User: The target is a bacterial anti-sigma factor antagonist, and the binder is an 87-residue minibinder.

Target sequence: MEFKATTDQNATIITITGRLDAVTAPEYEKKIRELIDGGNLHFVVDFEQLDYISSAGLRGLLVTAKLLKAKKGQLRFANVTGTVKEVFDISGFNSIFQMDSSLAASLAALS

Starting binder: SDEDPDESPEDRAFFREIDKRLAKFNAKRIRRLLKTLSPEGAREVLEQGPEVRALYEAVMADPDKALAKMTIEQLKLLLGVILEFSQ

This is the structural model for those sequences.
Amino acid sequence: MEFKATTDQNATIITITGRLDAVTAPEYEKKIRELIDGGNLHFVVDFEQLDYISSAGLRGLLVTAKLLKAKKGQLRFANVTGTVKEVFDISGFNSIFQMDSSLAASLAALS
Amino acid sequence: SDEDPDESPEDRAFFREIDKRLAKFNAKRIRRLLKTLSPEGAREVLEQGPEVRALYEAVMADPDKALAKMTIEQLKLLLGVILEFSQ
Repeated sequence: MEFKATTDQNATIITITGRLDAVTAPEYEKKIRELIDGGNLHFVVDFEQLDYISSAGLRGLLVTAKLLKAKKGQLRFANVTGTVKEVFDISGFNSIFQMDSSLAASLAALS
Repeated sequence: SDEDPDESPEDRAFFREIDKRLAKFNAKRIRRLLKTLSPEGAREVLEQGPEVRALYEAVMADPDKALAKMTIEQLKLLLGVILEFSQ
């Protein structure tokens, strides 16, 4: 898993490449928590480069979403497609979280 | 241990339900991937240890019976190995 963070004014863009599963979810949780502890509260997680997500990956996303909600931050998901989209649909995550068709749409919504 | 954050009863129930839904999806994926798994890919799967070998052999003998009996963890294990070698 590759985790890249870019800051754009009030927004932090996270790009996750590869797999988000039981092996890699702890790294995701650690890195985003460090960014939250550093004062970032408005996030877009871009899934364009994500090939696979498991229920352990979904759990990691929920943990960080709850942390952000407690701090009155925001979390949006961009570019959810393919097999990842099927997992989100089956799990019901698409009805719980704010998802956008593009990174640009997510960034506009955070403005 | 003390490093594991407490998960609420509601979240445990939520992810238990997610795991059940994903188990059916994972079984369907295993069936599809086995149709395209090469003889070399099958050999690689068989070499991943005795538990994986037993699961794979059970599915090849009777997929309907074997997949219906597998636990969620067994389905995840077998799927992950097959994905690695399905190219």

What is the site like?

Reply: It is mostly helical. The target's Leu58, Leu62, Val87, Ile90 and Phe93 form a hydrophobic surface, bordered by Tyr52, Ser55 and the positively charged Arg59 and Lys66. The binder meets it with helices 1 and 5 and its N-terminal loop. All structures and binding outcomes here are computer predictions, not measurements.

User: What does mutating the binder's aspartate 19 to asparagine do?

Reply: It is predicted to impair binding. Asp19 hydrogen-bonds to the target's Ser55, and the mutant cannot be placed reliably. Asparagine can also form hydrogen bonds, so the negative charge may matter.

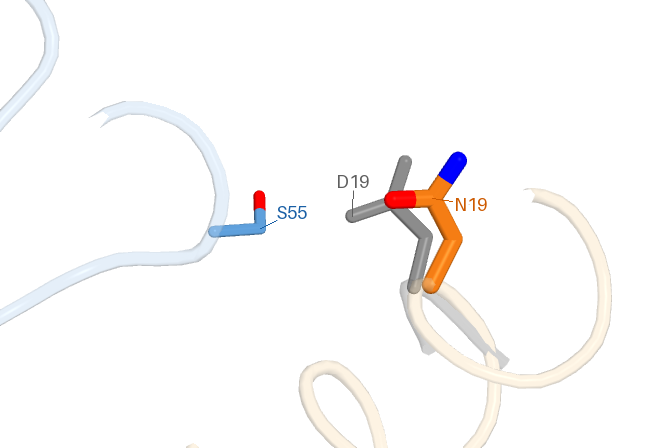
Aspartate 19 to asparagine, overlaid on the earlier pose by target Ser55, with the old side chain gray, the new orange and target residues blue. Only one of the repeated predictions is pictured each time, with dashes for its possible hydrogen bonds; a bond that most other predictions lack is treated as absent in the text.

User: And isoleucine 18 to alanine?

Reply: This mutant ranks worse than the start. Ile18 rests against the target's Ser91 and Phe93, and trimming it leaves the pose uncertain. In this sequence, that packing may be needed.

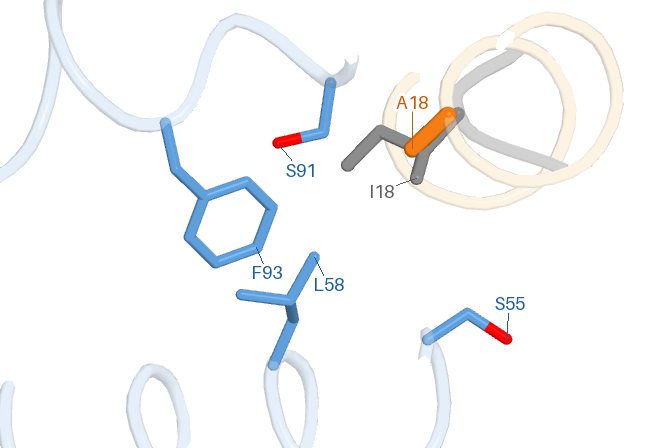
Isoleucine 18 to alanine, with target Ser55, Leu58, Ser91 and Phe93.

User: What about aspartate 19 to lysine?

Reply: It is a poorer predicted binder, with no dependable pose. Reversing the charge probably disrupts the bond to target Ser55.

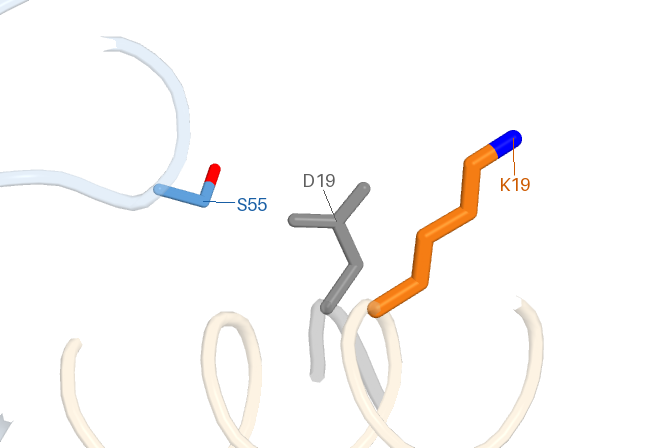
Aspartate 19 to lysine, overlaid on the earlier pose by target Ser55.

User: Phenylalanine 25 to isoleucine?

Reply: The modelled interface deteriorates. Phe25 lies against the target's Glu86, Val87 and Ile90, while the mutant's placement is unclear. Isoleucine branches near the backbone and may fit this helical position poorly.

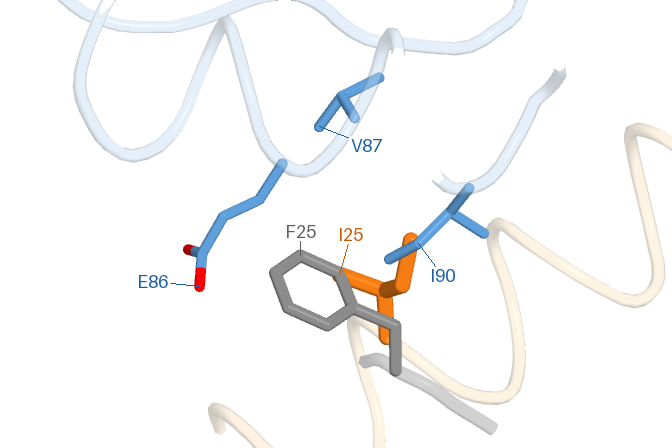
Phenylalanine 25 to isoleucine, overlaid on the earlier pose by target Glu86, Val87 and Ile90.

User: Serine 8 to aspartate, together with leucine 22 to tyrosine?

Reply: The pair ranks worse and yields no trustworthy pose. Ser8 only grazes the target's Lys66, whereas Leu22 contacts its Ser55, Val87 and Ile90. Tyrosine may crowd that patch, though neither mutation is tested alone.

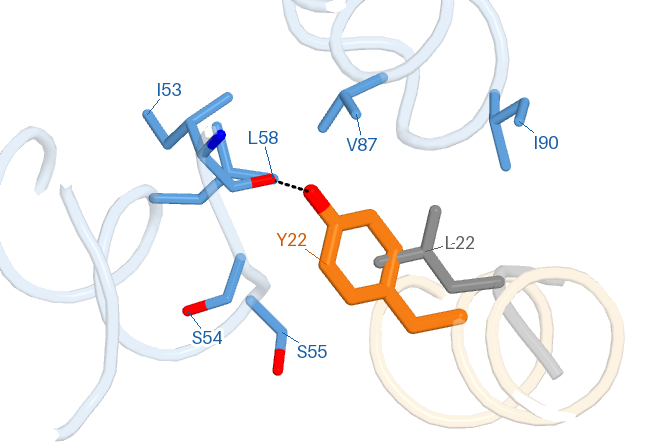
Leucine 22 to tyrosine, with target residues including Ser55, Val87 and Ile90.

User: How does phenylalanine 25 to leucine fare?

Reply: It ranks about level with the start, which remains the running best. Leu25 keeps the target's Glu86 and Ile90 but loses Val87, and the backbone of binder Asp2 gains a hydrogen bond to target Arg59. An aromatic ring seems dispensable here.

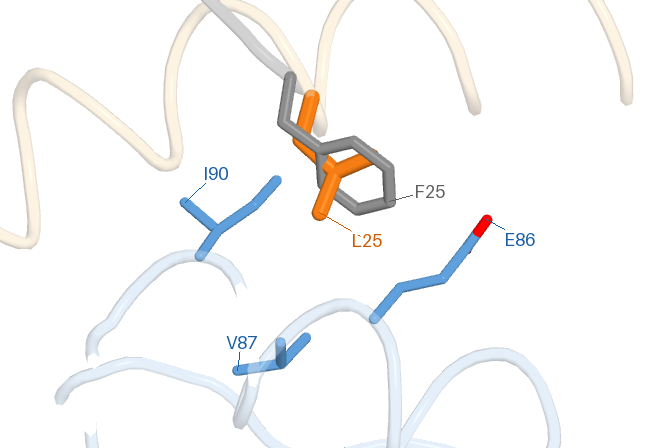
Phenylalanine 25 to leucine, with target Glu86, Val87 and Ile90.

User: And glutamate 7 to leucine plus phenylalanine 25 to leucine?

Reply: Predicted binding is essentially unchanged, so neither is kept. Position 7 trades a salt bridge with target Arg59 for packing against the same residue, perhaps an even exchange. Leu25 touches only target Ile90.

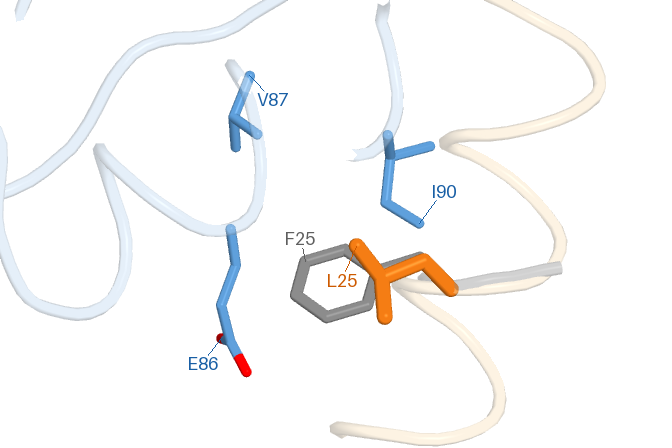
Phenylalanine 25 to leucine in the double mutant, with target Glu86, Val87 and Ile90.

User: Phenylalanine 15 to methionine, with lysine 76 to aspartate?

Reply: This pair is predicted to improve binding and becomes the running best. Met15 keeps the target's Arg59 and Leu62 but gives up Leu58 and Phe93, and binder Leu22 loses target Ile90. Where Lys76 hydrogen-bonds to target Ser55, Asp76 bonds to that residue's backbone, rests against target Ser54 and uses its own backbone to bond to target Tyr52. Aspartate may suit the backbone amides exposed where a target helix begins, but the credit cannot be divided.

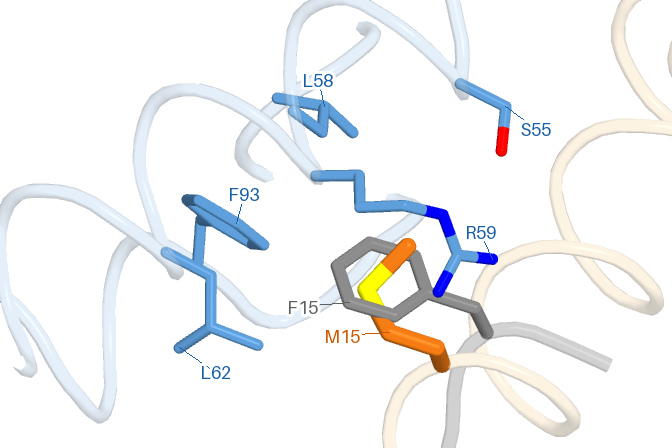
Phenylalanine 15 to methionine, with target Ser55, Leu58, Arg59, Leu62 and Phe93.

User: From there, aspartate 4 to tryptophan and arginine 29 to aspartate?

Reply: The mutant ranks far worse and has no reliable pose. Beforehand, Asp4 forms a salt bridge with target Arg33, and Arg29 just brushes target Thr83. Either mutation could be responsible.

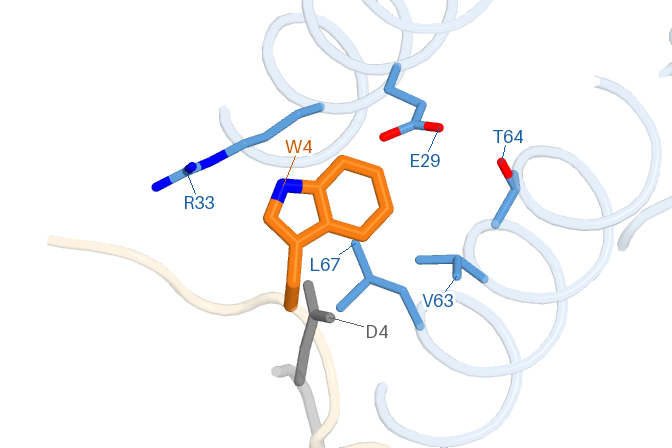
Aspartate 4 to tryptophan, with target Glu29, Arg33, Val63, Thr64 and Leu67.

User: Arginine 29 to serine alone?

Reply: That is predicted to destabilize the complex, and the binder's placement becomes uncertain. Arg29's faint contact with target Thr83 does not explain the loss.

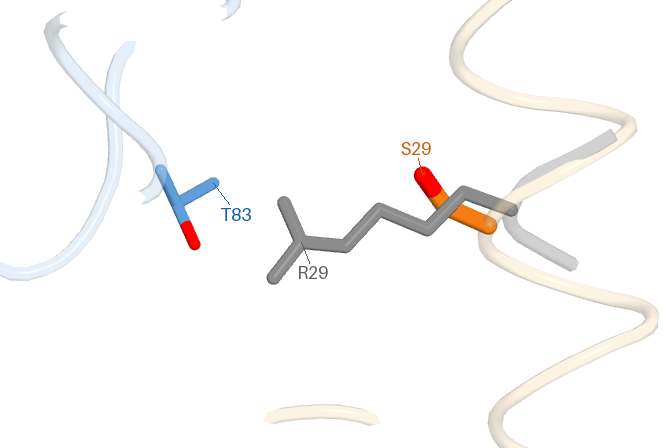
Arginine 29 to serine, with target Thr83.

User: Arginine 29 to histidine?

Reply: It also ranks worse, again without a clear pose. Since Arg29 hardly reaches target Thr83, its value may lie in its charge or in supporting the binder's helix.

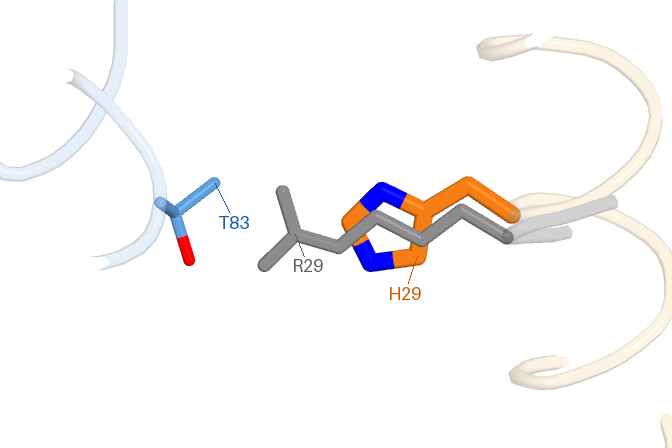
Arginine 29 to histidine, with target Thr83.

User: What of methionine 15 to arginine with glycine 80 to alanine?

Reply: Together they are predicted to impair binding. Arg15 loses target Leu62 and lies against target Arg59, where like charges plausibly repel. Ala80 retains glycine's backbone hydrogen bond to target Arg19. The binder's Asp19 and Asp76 lose their bonds to target Ser55 and Tyr52 respectively, although Asp76 gains one to Ser55 and binder Phe25 picks up target Val87. Neither mutation is isolated.

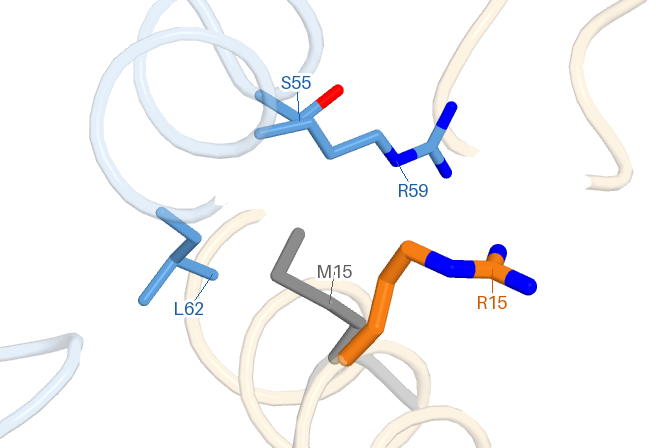
Methionine 15 to arginine, with target Ser55, Arg59 and Leu62.

User: Aspartate 11 to arginine?

Reply: The result is a poorer predicted binder. A salt bridge with target Lys66 gives way to two neighboring positive charges, which probably repel. The binder's Phe14 and Ile18 also lose contact with target Phe93.

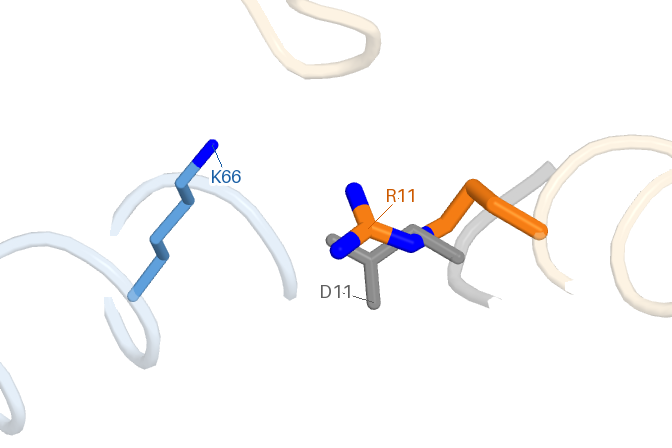
Aspartate 11 to arginine, with target Lys66.

User: Aspartate 4 to alanine?

Reply: The ranking hardly moves. The salt bridge with target Arg33 disappears and Ala4 makes no lasting contact, so that bridge seems to add little.

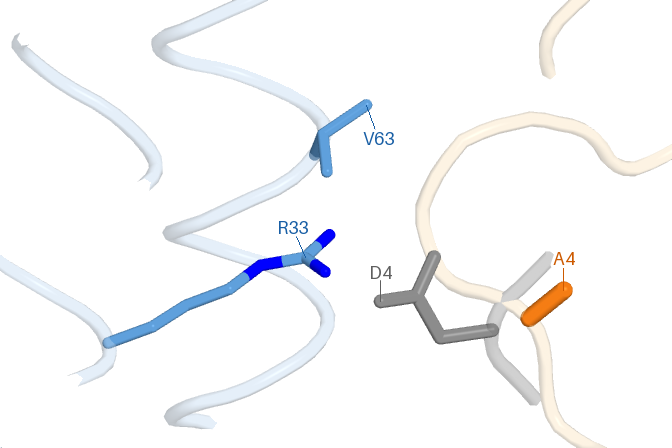
Aspartate 4 to alanine, with target Arg33 and Val63.

User: Aspartate 4 to lysine, plus valine 81 to glutamine?

Reply: This mutant ranks about the same, and the running best stands. Asp4's bridge to target Arg33 and Val81's light touch on target Arg19 both vanish, and neither new residue holds a contact. Both positions appear peripheral.

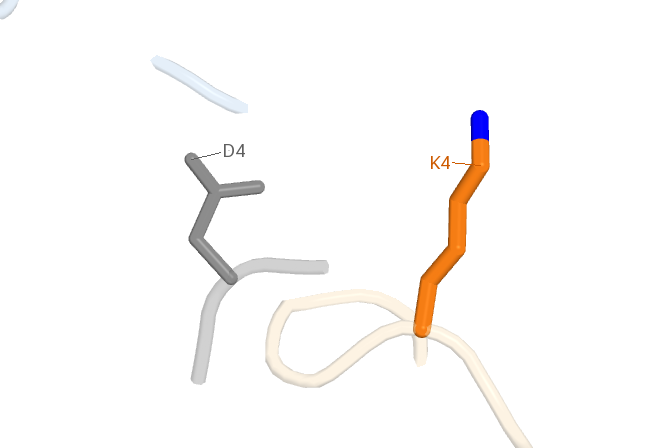
Aspartate 4 to lysine, with the old binder overlaid on the new pose and no target residue near enough to draw.

User: What does isoleucine 18 to alanine do in the running best?

Reply: Here it is predicted to improve binding greatly, and it is carried forward. Ala18 keeps target Ser91 and loses Phe93, while the binder's Phe14, Met15 and Leu22 gain the target's Gly92, Phe93 and Ser91 respectively. With Met15 and Asp76 present, a smaller side chain may let helix 1 settle closer. The same mutation ranks worse in the starting design, so its effect depends on the surrounding sequence.

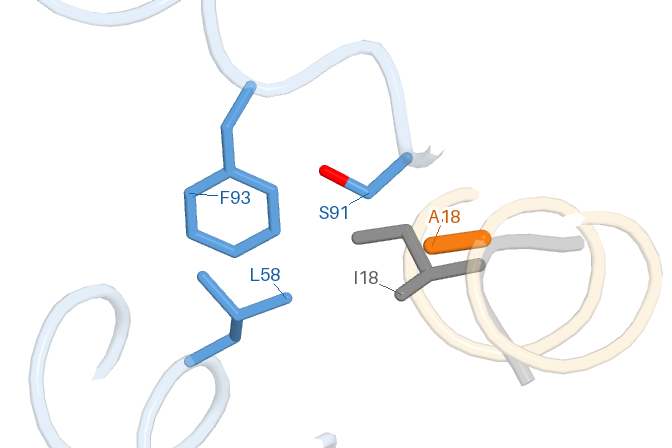
Isoleucine 18 to alanine, with target Leu58, Ser91 and Phe93.

User: And glutamate 7 to leucine on top of that?

Reply: The modelled interface improves, giving a new running best. In this background Glu7 merely skims target Lys66, whereas Leu7 nestles against the target's Leu62 and Val63. Unlike in the earlier double mutant, there is no salt bridge to give up, which may make the hydrophobic contact a net gain.

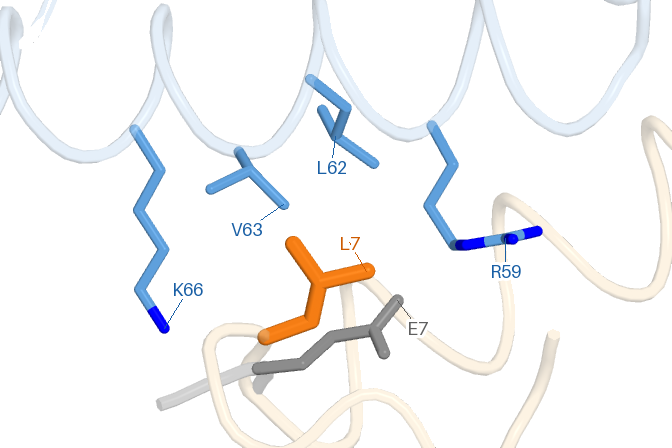
Glutamate 7 to leucine, with target Arg59, Leu62, Val63 and Lys66.

User: Arginine 29 to asparagine?

Reply: It ranks worse. Arg29 lightly touches the target's Tyr52, Thr83 and Val87, and Asn29 makes no stable contact. Such faint contacts explain little, though asparagine's weaker helix preference might contribute.

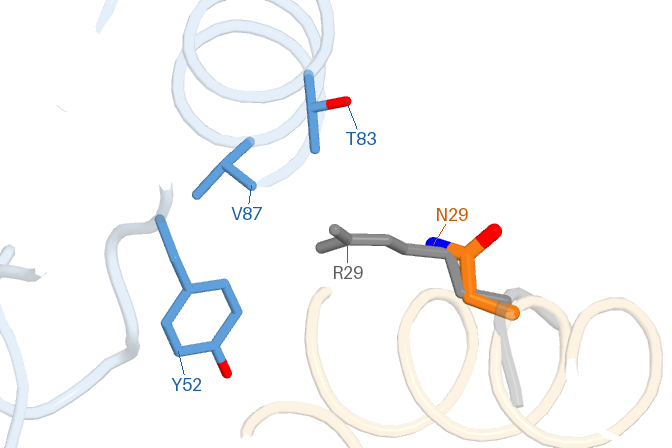
Arginine 29 to asparagine, with target Tyr52, Thr83 and Val87.

User: Aspartate 76 to leucine?

Reply: The modelled interface deteriorates sharply. Leu76 leans on target Tyr52 but lacks aspartate's hydrogen bonds. Nearby, the binder's Ile72, Leu79 and Gly80 lose the target's Ser55, Tyr52 and Arg19 respectively. New contacts from binder Ser1, Asp11 and Met15 do not compensate, suggesting that Asp76 anchors helix 5.

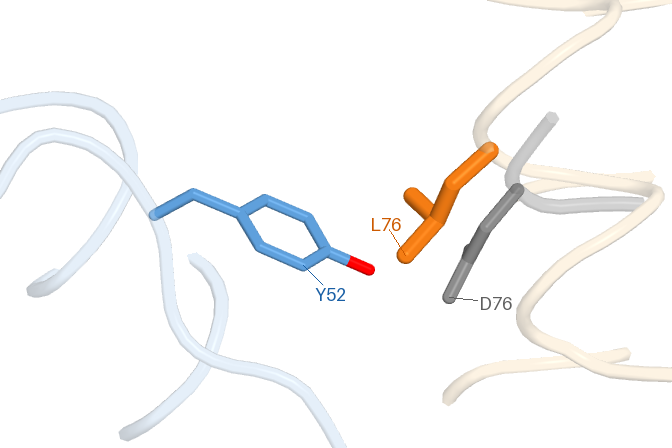
Aspartate 76 to leucine by target Tyr52, with the old binder overlaid on the new pose.

User: Which design is best overall?

Reply: The one combining glutamate 7 to leucine, phenylalanine 15 to methionine, isoleucine 18 to alanine and lysine 76 to aspartate. It ranks far better than the start, and its interface is confidently predicted.

Final binder: SDEDPDLSPEDRAFMREADKRLAKFNAKRIRRLLKTLSPEGAREVLEQGPEVRALYEAVMADPDKALAKMTIEQLDLLLGVILEFSQ

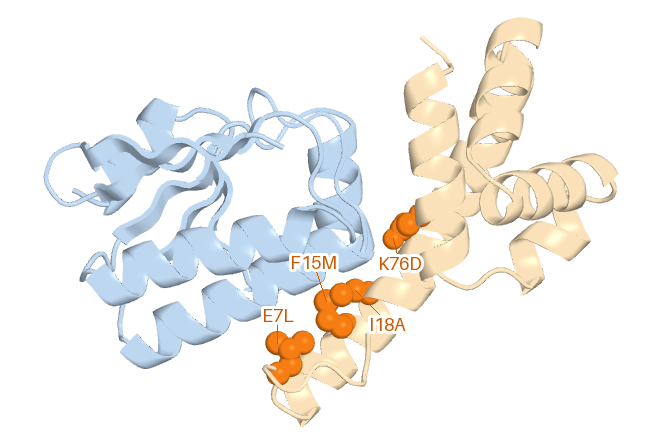
The final complex, with the target pale blue, the binder pale orange and side chains that differ from the start as orange spheres.

User: So what does this target want from a binder?

Reply: The predictions favor hydrophobic binder residues along the target's nonpolar surface: Leu7 and Met15 by Leu62, Phe14 by Phe93, Leu22 by Val87, and phenylalanine or leucine at 25 by Ile90. A small alanine is preferred at binder position 18 once Met15 and Asp76 are present.

Around that core, they favor the binder's Asp19 and Asp76 for hydrogen bonds near target Ser55, and retaining its Asp11 and Arg29, while position 4 tolerates alanine or lysine. They disfavor positive charges at binder positions 11 and 19, isoleucine at 25 and especially leucine at 76. Arginine at 15 and tyrosine at 22 also look unfavorable, though that evidence comes only from double mutants.